# A minibinder interface with a MerR-type helix-turn-helix protein

The target is an HTH merR-type domain-containing protein from Chloroflexota.

Target sequence: MSTDNQFHDEPCFVISVAARIVGVHAQTLRHYERVGLIWPSRTGGRQRLYSMADIDRLRRLKALTEDMGLNLAGAEVALKLINRIEELEGEVNQLVETVKVLQRQELTPGPEQRQGQGTASSFQRL

Starting minibinder sequence: SLIEEIREMFKDMIENLKSIDNPEDLKEDIKNNEVAYKFIKEIFKEEGQLDEYKKALKEDPELKKLYKEYKKEMAKLEKKLKKLEAQ

Backbone model:
């Protein structure tokens, strides 16, 4: 999986393999689907196929229920909040990068000015 | 048990392979199944159970049958894909 981020959303794993990867019983996965917490693909027929994205979501649900003791309603709310925090962190990171770019543009002349000639920053300074 | 888990994994994968029926998706379905199959080995390797996994495939009579059936079903799909790509 490390070689292929394009397969992160591809449905690959039958339920028994997914259950082993997550460390839960297959009936737990069926229950999560029944109550709307996951949506595995059913491409090609009767089998549920789980992607790596599904696996990641399942691992979070397991941690919230088993490690933190939440019931499924609490775990669903917590997962929504976690996803929102990650979205906000991504927005902050993107804004930080934008500010860094704008700051570099203010310190660096545009391409048409050909930096370096005569800016002779060696003008030290006064 | 570990052997029973491995048997169930192969049973589920075989059932999935038999359910593949759309020629337009065949290449992608074969590829995704190969990824999943290889990933099983990595799971047992990470958990320190690779030798037990390999031993089970060689020694358990039911798992030997399931492994042969899995390989047979994969070979059928690969042959079908070869035909489609040769047109």
């Amino acid at each position: 999986m490390s070689t292929d981020n394009q397969f992160h959303d591809e449905p690959c794993f039958v339920i028994s393999v997914a259950a082993r990867i997550v460390g839960v019983h297959a009936q737990t996965l069926r229950h999560y689907e029944r109550v709307g917490l996951i949506w595995p693909s059913r491409t090609g027929g009767r089998q549920r196929l789980y992607s790596m994205a599904d696996i990641d979501r399942l691992r979070r649900l397991k941690a919230l229920t088993e490690d933190m003791g939440l019931n499924l309603a609490g775990a669903e709310v917590a997962l929504k909040l976690i996803n929102r925090i990650e979205e906000l962190e991504g927005e902050v990171n993107q804004l930080v990068e934008t500010v860094k770019v704008l700051q570099r543009q203010e310190l660096t002349p545009g391409p048409e000015q050909r930096q370096g000639q005569g800016t002779a920053s060696s003008f030290q300074r006064l | 048990s570990l052997i029973e888990e491995i048997r169930e994994m192969f049973k589920d994968m075989i059932e999935n392979l038999k359910s593949i029926d759309n020629p337009e998706d065949l290449k992608e379905d074969i590829k995704n199944n190969e990824v999943a199959y290889k990933f099983i080995k990595e799971i047992f390797k990470e958990e320190g159970q690779l030798d037990e996994y390999k031993k089970a495939l060689k020694e358990d009579p039911e798992l030997k049958k399931l492994y042969k059936e899995y390989k047979k079903e994969m070979a059928k799909l690969e042959k079908k894909l070869k035909k489609l790509e040769a047109q």

Every structure and binding effect described here is predicted by computation rather than measured.

## Around the target's Val17 and Arg20

The first mutant, M13F/F44E, comes out far behind the starting design in the prediction. At the start, Met13 in the binder's first helix rests against the target's Val14, and Phe44 in its second helix lies along the target's Arg20. The mutant cannot be placed reliably, so its contacts are unknown. A rigid ring may fit poorly where methionine could bend, and glutamate sacrifices the nonpolar surface of Phe44, but either substitution could be responsible. The starting design remains the current lead.

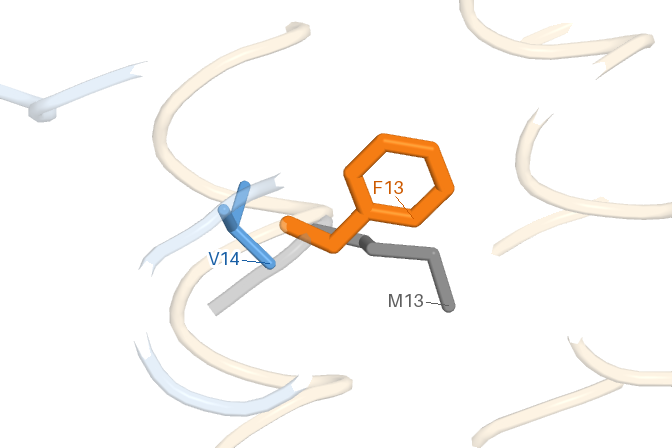
M13F beside the target's Val14, with the mutant laid onto the earlier pose, the old side chain gray, the new one orange and the target residue blue. Here and below, any dashes link polar atoms that lie close in one sampled model; the text follows the consensus of the predictions, so the two can differ.

E47A leaves predicted binding about where it was. The binder's Glu47, in the second helix, forms a salt bridge with the target's Arg20, which alanine scarcely reaches. The binder's Ile43 now leans against that arginine. Either the bridge contributes little or the new packing compensates, and the substitution is not kept.

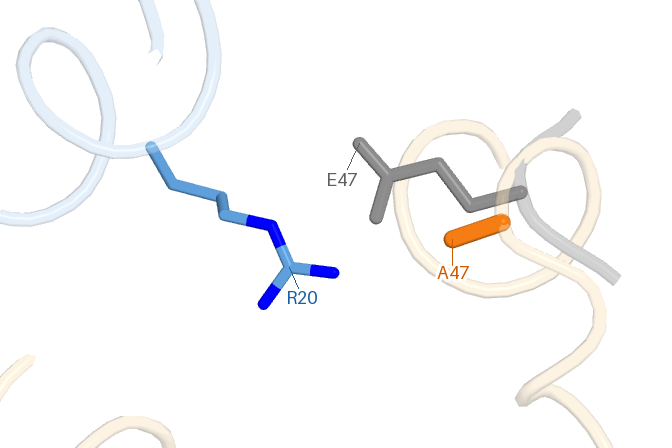
E47A beside the target's Arg20.

The calculation also finds little to choose between E8L/I40V and the current lead. Binder position 8 trades packing against the target's Ser16 for a hydrogen bond from its backbone, and the shorter Val40 still meets the target's Val17. Elsewhere, the binder's Ile43 gains contact with Arg20, while its Ala36 and Phe39 part from the target's Cys12 and Ile21, respectively. Neither substitution is carried forward.

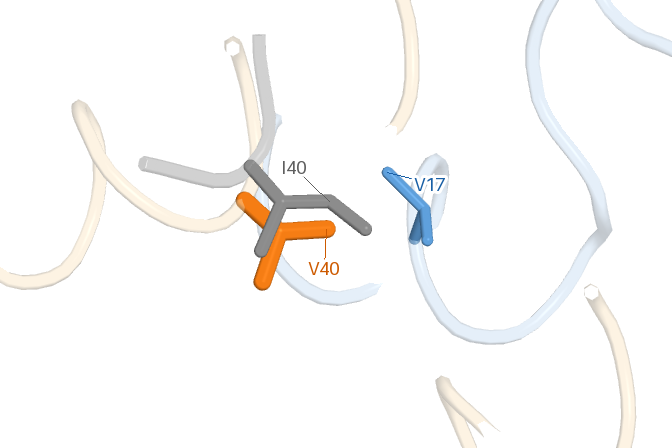
I40V beside the target's Val17.

V35I/F44V underperforms in silico and is set aside. The binder's Val35 only grazes the target's Cys12, whereas Phe44 offers a broad surface to the target's Arg20. The mutant has no dependable modelled position from which to read new contacts. A short, branched valine may be a poor replacement for the ring, although this pair does not separate the two substitutions.

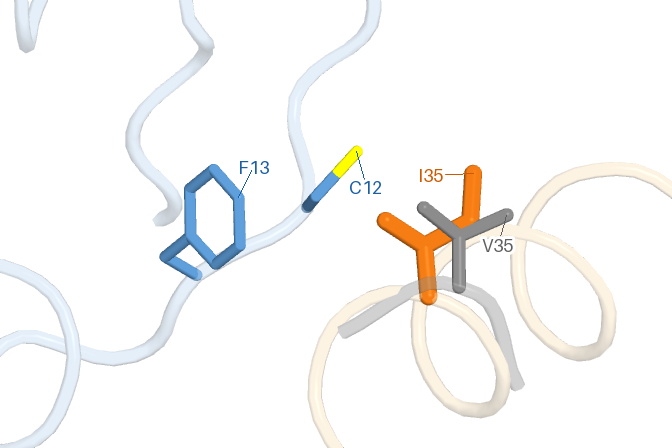
V35I with the target's Cys12 and Phe13.

## The target's Asp9–Val14 loop and its neighbors

N16F/A36N is predicted to boost binding and becomes the current lead. In the binder's first helix, Asn16 touches the target's Val14, Gln47 and Leu49. Phenylalanine retains Val14 and Leu49, nonpolar partners that suit an aromatic ring. In the second helix, Ala36 simply rests against the target's Cys12 and Phe13. Asparagine keeps the Phe13 contact and hydrogen-bonds to the backbone of Cys12 and Val14.

An amide can both donate and accept hydrogen bonds, making it a natural partner for exposed loop backbone. The binder's Asn32 also gains a bond to the Cys12 backbone, its Glu28 no longer sits near the target's like-charged Glu10, and its Lys31 leaves the target's Phe7. Both substitutions are chemically plausible sources of the gain.

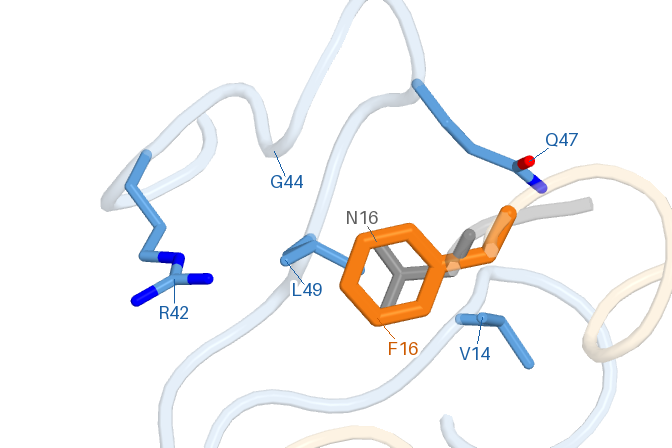
N16F among the target's Val14, Arg42, Gly44, Gln47 and Leu49.

E15D/N32Q is disfavored by the calculation, so the lead stands. Shortening the binder's Glu15 nearly removes its contact with the target's Gln47. Lengthening Asn32 moves its hydrogen bond from the backbone of the target's Cys12 to that of Pro11 and brings it against Leu49. The binder's Val35 and Asn36 gain some packing, but its Phe16 loses the target's Val14 and its Glu28 again approaches Glu10. Both substitutions preserve the functional group, which suggests that reach matters at one or both sites.

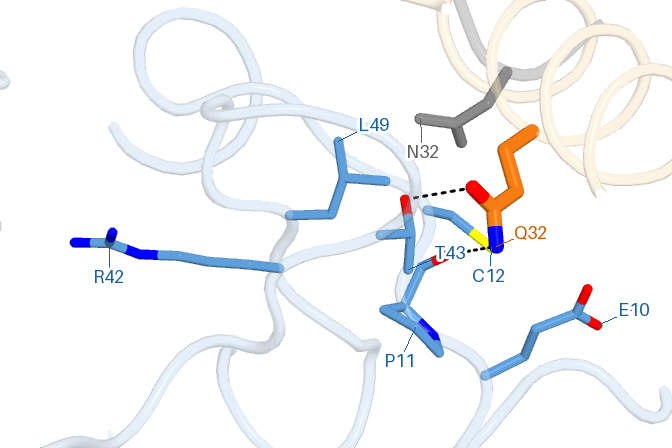
N32Q with the target's Glu10, Pro11, Cys12, Arg42, Thr43 and Leu49.

F39M/E47Q comes out ahead in the prediction, and both substitutions join the current lead. The binder's Phe39 touches the target's Phe13 and Ile21. Methionine keeps both and also reaches Val17, perhaps because a flexible chain follows this nonpolar surface better than a flat ring. At binder position 47, a neutral hydrogen bond replaces the salt bridge to the target's Arg20. The earlier indifference to E47A points toward Met39 as the main contributor, without proving it.

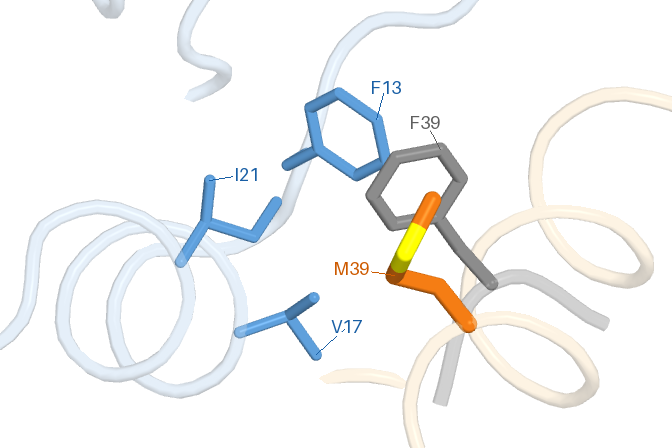
F39M with the target's Phe13, Val17 and Ile21.

E28R outperforms the current lead in silico and takes its place. Before the substitution, Glu28 in the binder's second helix lies close to the target's Asp9, setting negative charge against negative charge. Arginine instead lies along the target's Glu10 and forms a salt bridge with it. The binder's Asn32 transfers its hydrogen bond from the Cys12 backbone to Glu10, its Val35 settles against Cys12, and its Glu8 loses a backbone bond to the target's Ser16. Here the gain belongs to a single substitution, most likely because repulsion becomes attraction.

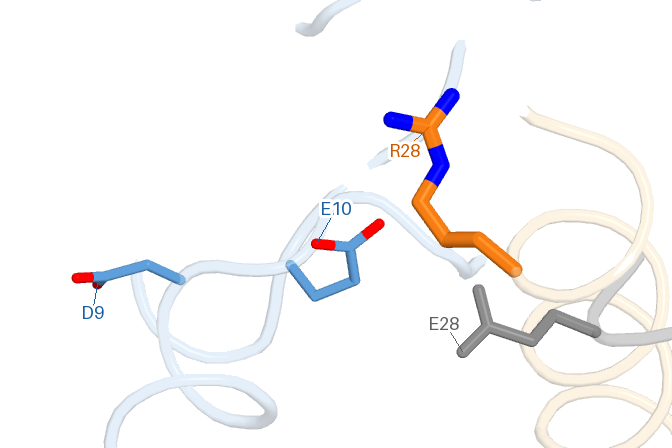
E28R beside the target's Asp9 and Glu10.

K31R/V35I is expected neither to help nor to hurt, and is not kept. The binder's Lys31 has no lasting partner on the target, while arginine reaches the target's Phe7. Ile35 keeps valine's contact with the target's Phe13 but not with Cys12, and the binder's Asn32 loses its packing against Glu10. The tolerance of Ile35 here suggests that F44V caused the earlier V35I/F44V setback, though the surrounding sequence differs.

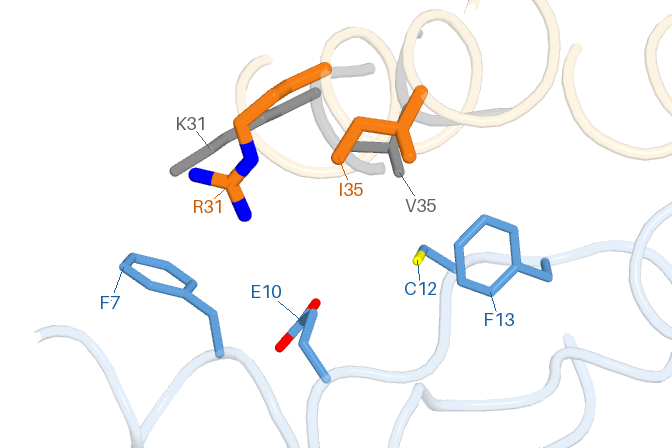
K31R/V35I with the target's Phe7, Glu10, Cys12 and Phe13.

N36L/F44H is predicted to diminish binding sharply and is dropped. In the current lead, the binder's Asn36 bonds to the backbone of the target's Cys12 and Val14, and its Phe44 lies against Arg20. No trustworthy arrangement emerges for the mutant. Leucine resembles asparagine in size, but its side chain cannot form those bonds, a plausible cause of the loss. The more polar histidine at position 44 may also contribute.

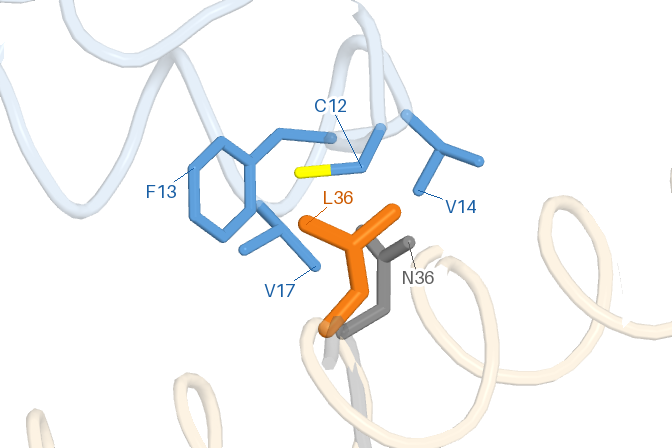
N36L, laid onto the earlier pose, with the target's Cys12, Phe13, Val14 and Val17.

## The side chains surrounding the target's Arg20

With I40Y/F44M, the prediction is essentially unchanged, and the lead stays. Tyrosine preserves the contact of the binder's Ile40 with the target's Val17 and extends to Arg20, which Met44 only brushes. The binder's Glu5 loses packing against Arg20, and its Met9 loses the target's Ser16 and Val17. Phe44 is therefore replaceable in this setting, possibly because the new ring at position 40 takes over its role.

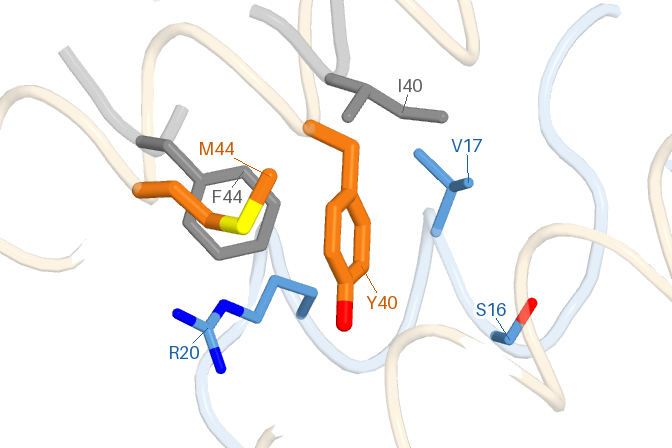
I40Y/F44M with the target's Ser16, Val17 and Arg20.

E5D/Q47N comes out level with the current lead in silico. Aspartate in the binder's first helix keeps the salt bridge that Glu5 makes with the target's Arg20, but not the packing. Asn47 falls short of the hydrogen bond that glutamine makes to the same arginine. The binder's Glu8 regains its backbone bond to the target's Ser16, while Phe16 loses the target's Thr43. The shorter side chains are tolerated but not adopted.

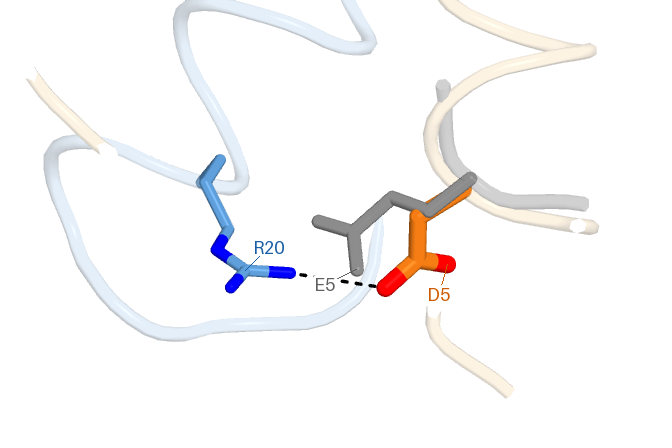
E5D beside the target's Arg20.

Q49M makes no appreciable difference to the calculation and is left behind. Gln49, in the binder's third helix, hydrogen-bonds to the target's Arg20, whereas methionine makes only glancing contact. This bond appears dispensable, as is common for polar contacts that must compete with water.

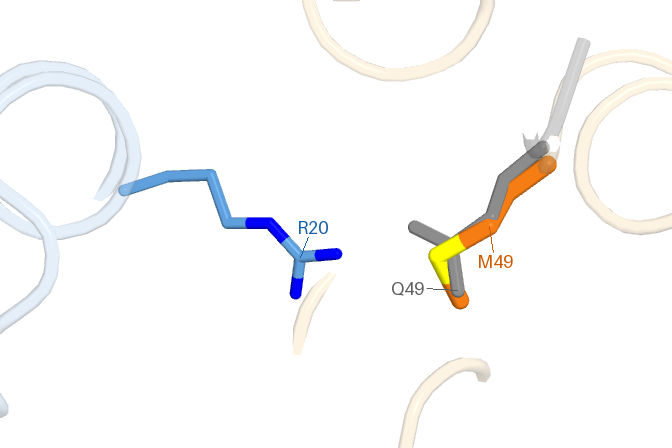
Q49M beside the target's Arg20.

## Across the target's loop and adjoining helix

The calculation strongly disfavors R28Y/N36M, and the lead is retained. Tyrosine gives up the salt bridge from the binder's Arg28 to the target's Glu10 and merely skims Asp9, Glu10 and Cys12. Met36 touches the target's Phe13, Val14 and Val17 but lacks asparagine's bonds to the backbone. The binder's Asn32 returns from Glu10 to the Cys12 backbone, its Val35 meets Pro11, and its Asp12 loses a backbone bond to the target's Gln47. Added nonpolar contact apparently cannot repay the lost polar pairings, although each substitution's share is unknown.

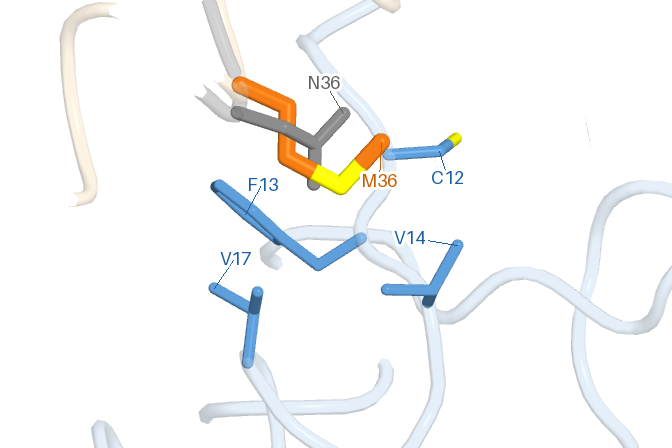
N36M with the target's Cys12, Phe13, Val14 and Val17.

L2K/Q47W performs about as well as the current lead in silico and does not replace it. The binder's Leu2 has only a marginal contact with the target's Arg20, and lysine finds no steady partner. Tryptophan exchanges the hydrogen bond of the binder's Gln47 for packing against Arg20. Position 47 thus seems to accept very different sizes and chemistries.

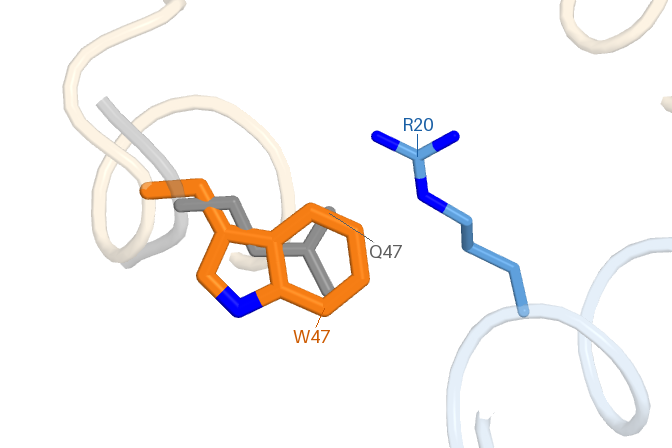
Q47W beside the target's Arg20.

M9V/Q49G is expected to hurt binding and is not kept. Met9, in the binder's first helix, spans the target's Ser16, Val17 and Arg20. Valine no longer reaches Arg20, and Gly49 loses glutamine's hydrogen bond to it. Packing also lapses between the binder's Phe16, Asn32 and Val35 and the target's Val14, Glu10 and Cys12, respectively. Since Q49M loses the same hydrogen bond without penalty, likelier causes are the shorter reach of valine or the tendency of glycine to loosen a helix.

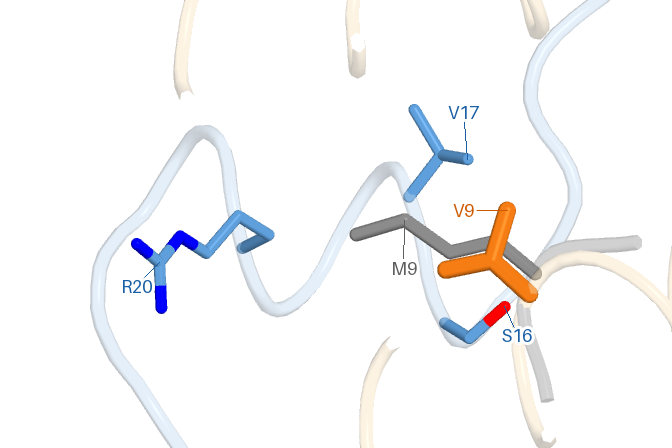
M9V with the target's Ser16, Val17 and Arg20.

## The interface as a whole

The best design overall carries N16F/E28R/A36N/F39M/E47Q. It comes out far ahead of the starting design in the prediction, and its interface is modelled with confidence.

Final sequence: SLIEEIREMFKDMIEFLKSIDNPEDLKRDIKNNEVNYKMIKEIFKEQGQLDEYKKALKEDPELKKLYKEYKKEMAKLEKKLKKLEAQ

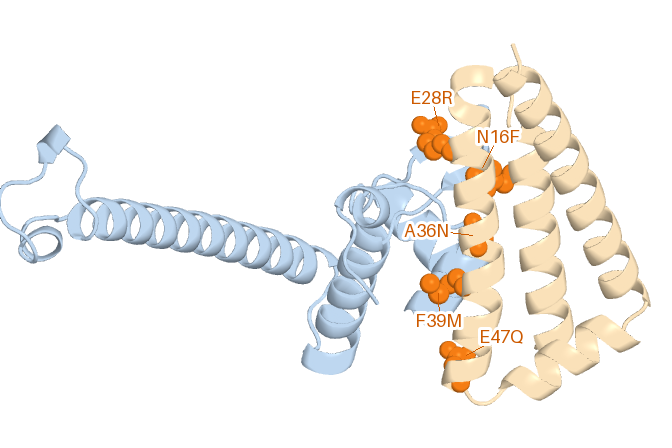
The whole final complex, with the target pale blue, the binder pale orange and the side chains that differ from the start as orange spheres.

Along the target's loop, the predictions favor matched polar groups. Binder position 28 is best served by a positive side chain facing the target's Asp9 and Glu10, the only gain traced to a single substitution. Position 36 suits a small amide that bonds to the backbone of the target's Cys12 and Val14, with the binder's Asn32 alongside.

On the neighboring surface, the predictions favor nonpolar side chains with enough reach: the binder's Phe16 against the target's Val14 and Leu49, Met39 across Phe13, Val17 and Ile21, and Met9 along Ser16, Val17 and Arg20. An aromatic ring beside Arg20, from binder position 44 or perhaps 40, also appears useful. These preferences, like those at 32 and 36, are inferred from paired substitutions. Individual polar links to Arg20 from binder positions 47 and 49 seem to matter little.

The calculations argue against a negative charge at binder position 28 and, less directly, against bulky nonpolar residues at 36, removing the ring at 44 without a replacement, and shortening Met9 while placing glycine in the third helix.